The target is a hydrophobin from Puccinia striiformis, a rust fungus, and the sequence used may cover only one domain of it.

Target sequence: MQSYNMFAISIVLLIQGKGAYSQSFGCSGNVKDHPFSGCVKHIYRQSKVDIMIAPWDNVVGAYDCSNTQHKKPTCCSNKSDMPATMDNIVWKRNCKEINGADIK

The binder is a 120-residue nanobody, numbered sequentially along the chain rather than by an antibody scheme.

Starting sequence: QVQLVESGGGLVQPGGSLRLSCAASGFAIRNFVMSWVRQAPGEGFEWVSSILQFGGTNDGDSAKGRFTTSRDDAKNTLYLQMSNLQPEDTGVYYCATKHRDEDGEVVVSWGQGTQVTVSS

This is the structural model for those sequences.
């Protein structure tokens, strides 16, 4: 039951809109071998994602996707992973969740 | 709910050191990007440094080589170790975090700040 806690809690809290949870992230120095910070939008019906370069928030000194159409943050291994459109499989291979876990 | 309380400020001479603390409650800081921001008298806010969820740091130009951000997850406390302080470092220092509130709105929460004064 508690095995969901690290990843599922973040998703559940965001979906339910309850409590405080982080809106800022960083990749370089934080997610091994995945230093490039991006924001992801799923492309309906094509099993693809579009990845944009994550905006920098000068107030808190971190990246933040909340003011974009690409709501899901991600950390990627290559500069060429963003901006780009790619298959979900390629995204999951090249990139990680911002906590360093594999993308499901 | 989210509460942040800064402390450890004071009066120091140029070249001196201070360690600021930020006690957080209502959330676990290990899950958040935590930031230090300062405001000099009569000026806008300047980002100083941030610590990421897994311990990596981002430092603004004012912090590089002089300030170190760290945290103690067990005490839920953020720290800023400042060294070689100069009069230009005078200001109110805040800890901050960007999060989504109960209504789903993205907000930045700050503490009340702690005054640092560098004067000979």
């Amino acid at each position: 039951m508690q095995s969901y806690n690290m990843f599922a809690i973040s998703i559940v809290l965001l979906i339910q809109g309850k409590g405080a949870y982080s809106q800022s992230f960083g990749c370089s120095g934080n997610v091994k071998d995945h230093p490039f910070s991006g924001c992801v939008k799923h492309i309906y019906r094509q099993s693809k994602v579009d990845i944009m370069i994550a905006p920098w928030d000068n107030v808190v000194g971190a990246y933040d996707c909340s003011n974009t159409q690409h709501k899901k943050p991600t950390c990627c291994s290559n500069k060429s992973d963003m901006p780009a459109t790619m298959d979900n499989i390629v995204w999951k291979r090249n990139c990680k969740e911002i906590n360093g876990a594999d993308i499901k | 709910q989210v509460q942040l309380v800064e402390s450890g400020g004071g009066l120091v001479q140029p070249g001196g050191s201070l360690r600021l603390s930020c006690a957080a409650s209502g959330f676990a800081i290990r899950n958040f990007v935590m930031s230090w921001v300062r405001q000099a008298p009569g000026e806008g806010f300047e980002w100083v440094s941030s610590i990421l969820q897994f311990g990596g740091t981002n430092d603004g130009d004012s912090a590089k080589g002089r300030f170190t951000t760290s945290r103690d997850d067990a005490k839920n406390t953020l720290y800023l170790q400042m060294s070689n302080l100069q009069p230009e470092d005078t200001g109110v220092y805040y800890c901050a975090t960007k999060h989504r509130d109960e209504d789903g709105e993205v907000v930045v929460s700050w503490g009340q700040g702690t005054q640092v004064t560098v004067s000979s």

The site is made of target loops, mainly A20 to V31, W56 to S66 and I98 to G100. Every structure and outcome here comes from modelling, and none has been checked at the bench. Each mutant is compared with the parent sequence, meaning the best design up to that point.

When introduced into CDR1, F32L is predicted to leave binding about the same. The phenylalanine rests against target A20, Y21 and S22, whereas leucine reaches only S22. The binder repositions, and its Q53 trades a hydrogen bond to the target S24 backbone for bonds to G26 and N30, which may offset the loss.

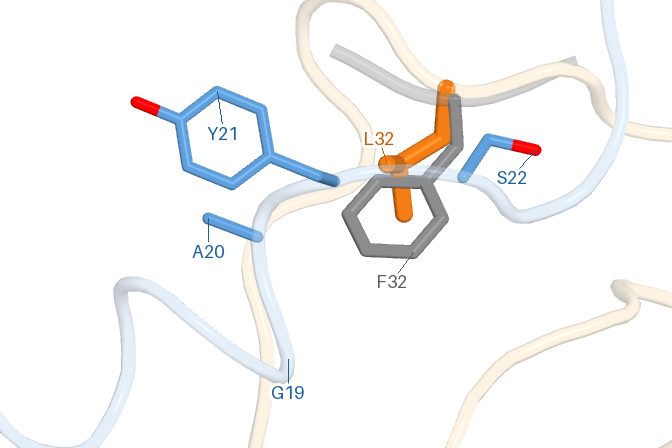
F32L near target G19, A20, Y21 and S22, with the old side chain in gray, the new one in orange and target residues in blue. Throughout, dashed lines are the polar contacts of just the one model drawn; the text goes by what most predictions agree on, which may be fewer bonds.

For F32Y with Q53T in CDR2, predicted affinity is compromised. Tyrosine keeps no stable contact with the target, and the shorter threonine loses glutamine's hydrogen bond to the target S24 backbone. The binder also shifts, taking its W47 and V108 off target V60. Either substitution could be responsible.

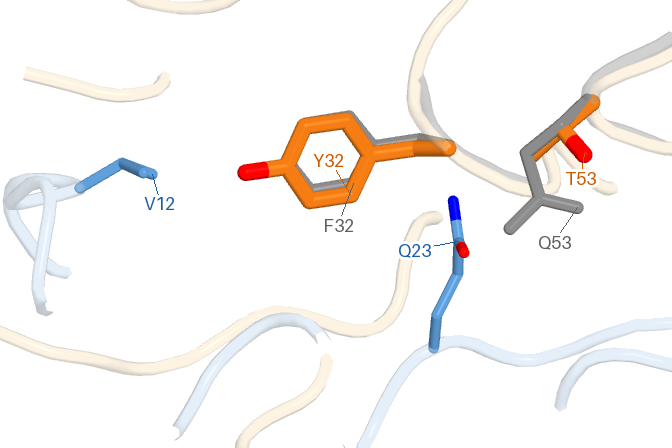
F32Y and Q53T with target V12 and Q23, the old binder overlaid on the new pose.

Relative to the parent sequence, V33H in CDR1 probably binds worse in the model. Valine sits against target S24, F25 and A62, but the histidine mutant cannot be docked reliably. A larger, polar ring may fit poorly in these surroundings, though there are no dependable contacts to confirm that.

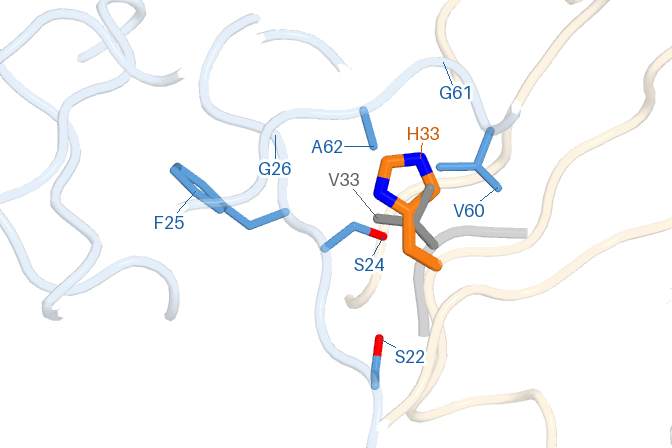
V33H among target S22, S24, F25, G26, V60, G61 and A62.

Introducing V108I into CDR3 has no appreciable effect on predicted binding. Isoleucine keeps valine's contact with target V60 and extends to V59. This hydrophobic patch apparently has room for another methyl group without rewarding it.

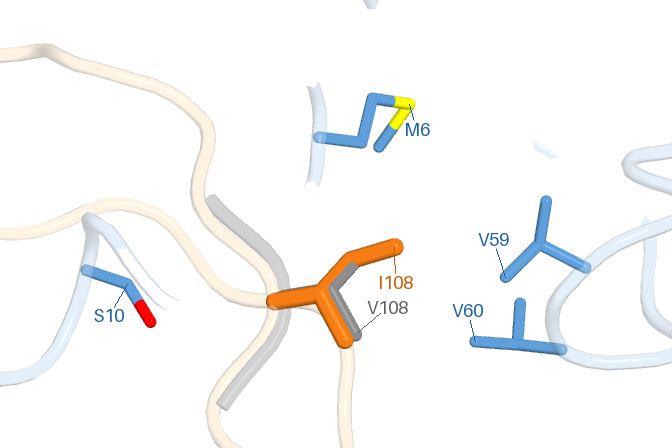
V108I with target M6, S10, V59 and V60, the old binder overlaid on the new pose.

With N31D in CDR1 and R100L in CDR3, computed affinity is essentially unaltered. Binder residue 31 only grazes target S22 in either form. Leucine gives up arginine's hydrogen bond to target Q23 but still lies against it, and the backbone pairing with target Y21 survives. That suggests the positive charge is dispensable here.

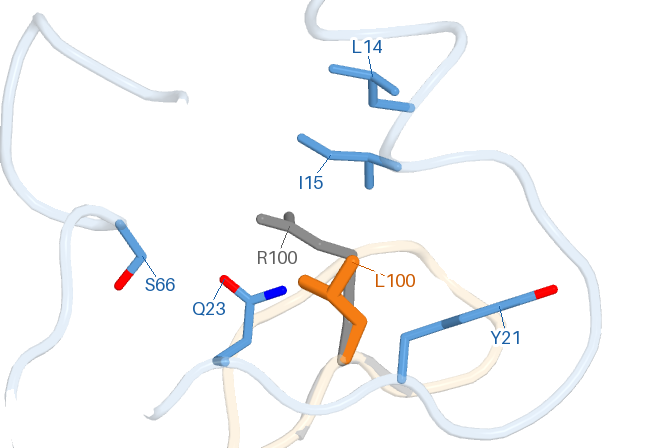
R100L near target L14, I15, Y21, Q23 and S66.

Compared with the parent sequence, S50W in CDR2 is expected to bind far worse. The small serine hydrogen-bonds to the backbone of target V60 and G61, and with tryptophan the model finds no convincing arrangement. The likely problem is too much bulk where the target's main chain comes close.

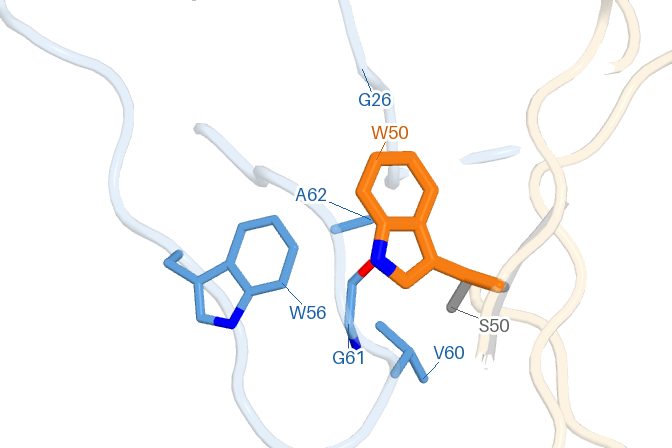
S50W by target G26, W56, V60, G61 and A62, the variant overlaid on the earlier design's pose.

Putting in R100K makes little difference to modelled binding. Like leucine, lysine keeps the backbone pairing with target Y21 and leans on Q23 without hydrogen-bonding to it. Arginine's guanidinium group seems to contribute little.

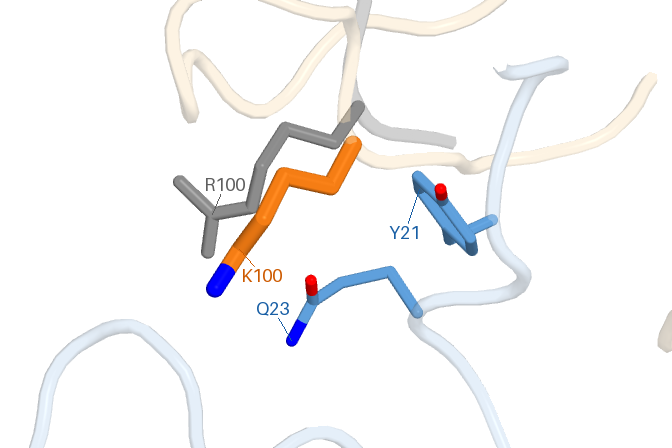
R100K with target Y21 and Q23, the old binder overlaid on the new pose.

For G55S in CDR2, predicted affinity is about unchanged. The binder moves, but glycine and serine both just brush target N30, so the added hydroxyl has no evident partner.

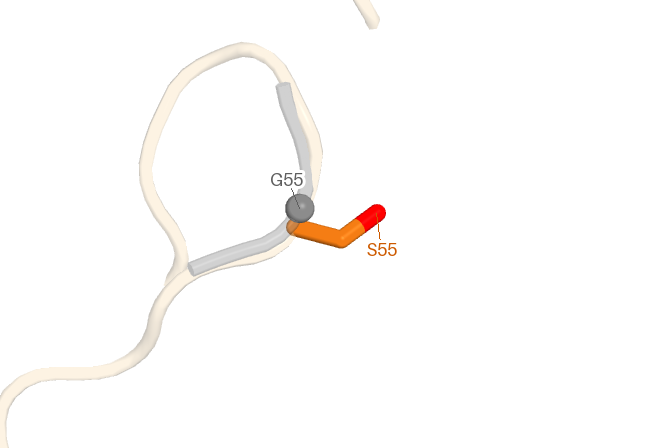
G55S, with no target residue near enough to be drawn.

Against the parent sequence, V33H with L52Y in CDR2 probably binds better according to the model. In an adjusted pose, histidine hydrogen-bonds to target S24 and the V60 backbone, while its own backbone bonds to S22. Tyrosine keeps leucine's contacts with target G26 and N30, adds F25 and A62, and hydrogen-bonds to the G61 backbone. Both rings thus span two target loops. Since V33H alone fares worse, histidine appears to need the tyrosine, although L52Y alone is untested. This double mutant becomes the parent sequence.

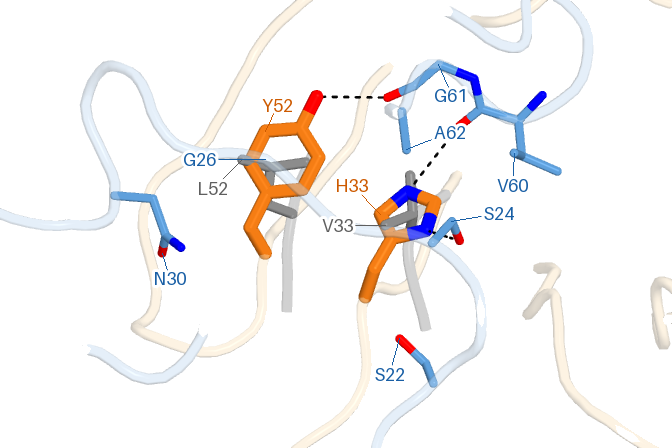
V33H and L52Y among target S22, S24, G26, N30, V60, G61 and A62.

When introduced into this new parent, F54L in CDR2 improves predicted binding. Leucine retains the backbone hydrogen bond to target N30 and the contacts with N30 and N99, and it also reaches V31 as the binder settles differently. A branched aliphatic chain may fit this spot more closely than a flat ring. F54L is carried forward.

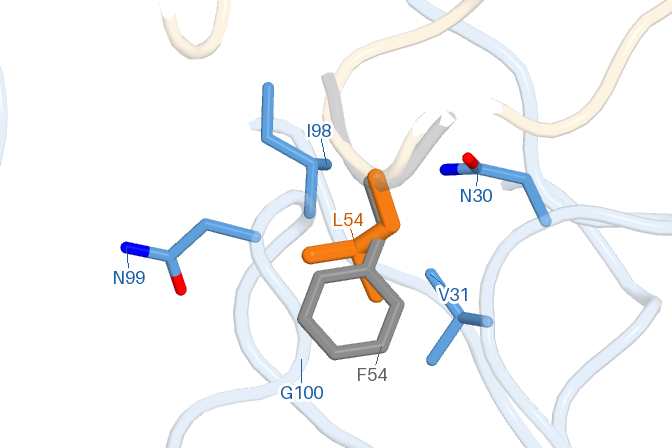
F54L near target N30, V31, I98, N99 and G100.

For the reversion Y52L, computed affinity is severely compromised. Leucine still touches target G26 and N30 but loses F25, A62 and the hydrogen bond to the G61 backbone. Fresh bonds from binder Q53 in the shifted pose do not make up for it. This isolates the tyrosine's value alongside binder H33, plausibly as a bridge between the loops.

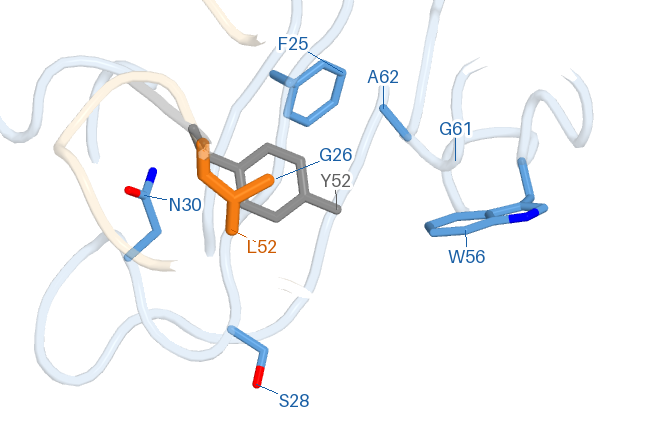
Y52L with target F25, G26, S28, N30, W56, G61 and A62.

Relative to the parent sequence, F27N in CDR1 is expected to bind about the same. Phenylalanine has no lasting target contact, while asparagine meets target G19 and hydrogen-bonds to the A20 backbone. These additions at the rim of the site seem to be worth little, and the substitution is not kept.

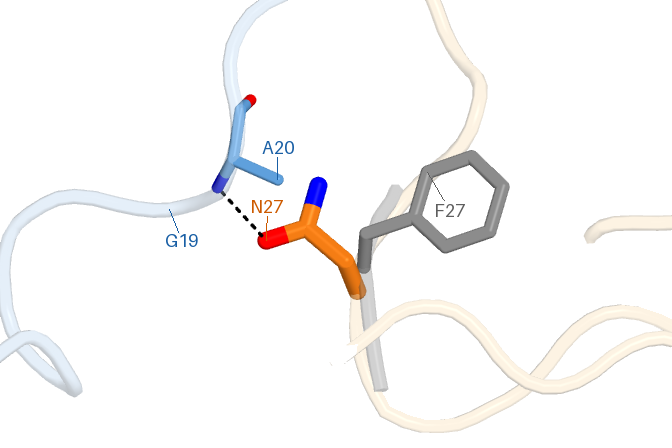
F27N with target G19 and A20, the old binder overlaid on the new pose.

Introducing F32Q together with L54I has no clear effect on predicted binding. Glutamine gives up target A20, stays against Y21 and hydrogen-bonds to both the side chain and backbone of S22. Isoleucine reproduces leucine's contacts with target N30, V31 and N99. The binder shifts too, and the substitutions could each be neutral or could cancel out.

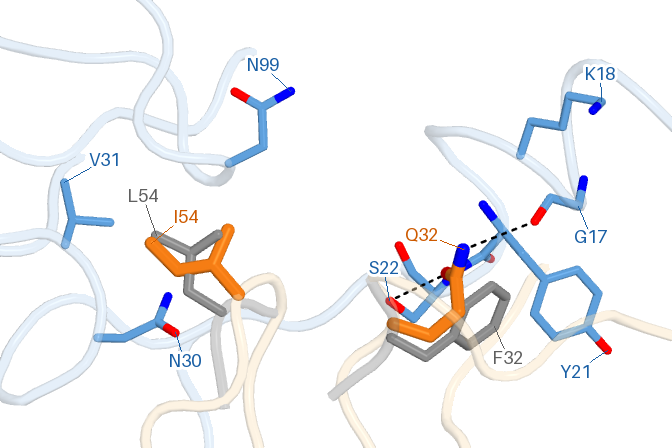
L54I and F32Q with target G17, K18, Y21, S22, N30, V31 and N99.

With S50H and V108Y, modelled affinity drops sharply. Histidine keeps the hydrogen bond to the target V60 backbone but loses the one to G61, lying against G61 and A62 instead. Tyrosine adds target V59 and a hydrogen bond to D57. Meanwhile the binder is displaced, and its H33 loses the bonds to target S24 and V60. Crowding at position 50 would agree with S50W, but V108Y may share the blame.

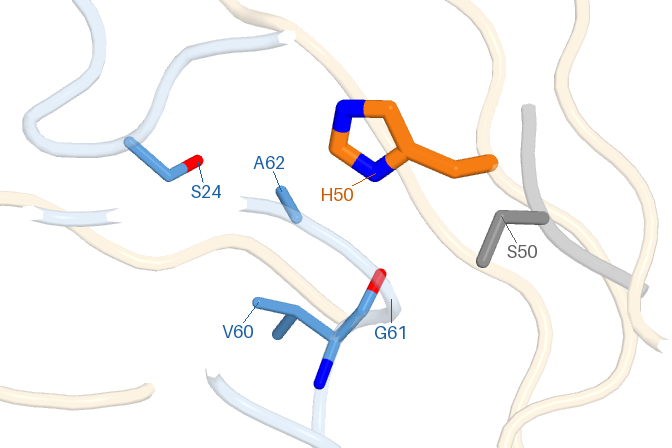
S50H near target S24, V60, G61 and A62.

Compared with the parent sequence, F32N probably binds better in the model. Asparagine lets go of target A20, stays against Y21 and S22, and hydrogen-bonds to the side chain and backbone of S22. A short amide seems well matched to this polar spot. Glutamine makes similar bonds without a gain, perhaps because it is longer or because L54I accompanies it, so the bonds alone don't settle the matter. F32N joins the parent sequence.

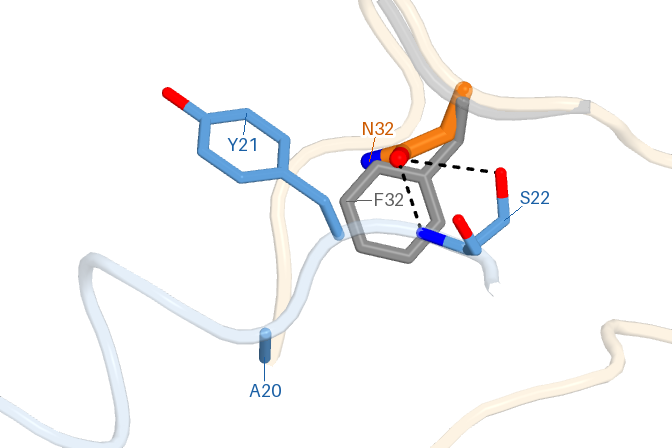
F32N with target A20, Y21 and S22.

When introduced into this binder, Y52A greatly impairs predicted binding. Of tyrosine's target partners only N30 remains, and binder H33 loses its hold on target V60. The large ring probably both connects the loops and supports the histidine's placement.

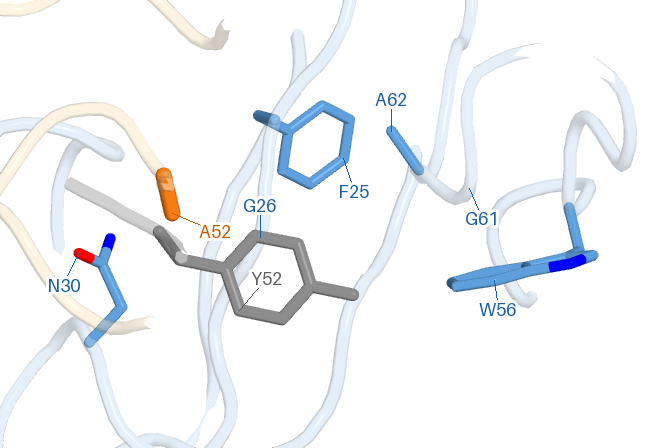
Y52A with target F25, G26, N30, W56, G61 and A62.

The best design overall carries F32N, V33H, L52Y and F54L. It is predicted to bind far better than the starting nanobody, and its interface is modelled with confidence.

Final sequence: QVQLVESGGGLVQPGGSLRLSCAASGFAIRNNHMSWVRQAPGEGFEWVSSIYQLGGTNDGDSAKGRFTTSRDDAKNTLYLQMSNLQPEDTGVYYCATKHRDEDGEVVVSWGQGTQVTVSS

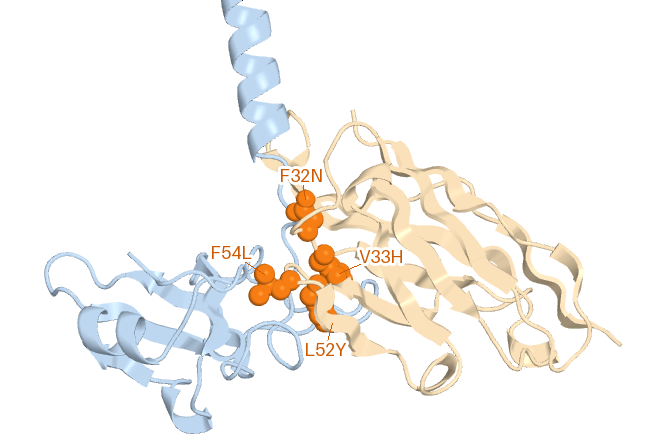
The final complex, with the target in pale blue, the binder in pale orange and side chains that differ from the start as orange spheres.

For this target, the predictions favor a binder that bridges the loops around target S24 and V60 and hydrogen-bonds to their backbone. The clearest requirement is tyrosine at binder position 52, paired here with histidine at 33. Binder position 32 does best with a short amide facing target S22, position 54 with a branched aliphatic chain by target N30, V31 and N99, and position 50 with its small serine. Binder W47 covers target W56, V60 and G61, Q53 bonds to target S22 and S24, and K98 forms salt bridges with target D57 and D64, though none of those three is varied on its own.

The substitutions tried at binder positions 27, 31, 55 and 100 make little predicted difference, as does isoleucine at 108. What the predictions say to avoid is bulk at position 50, leucine or alanine in place of Y52, histidine at 33 without that tyrosine, and the combination of F32Y with Q53T.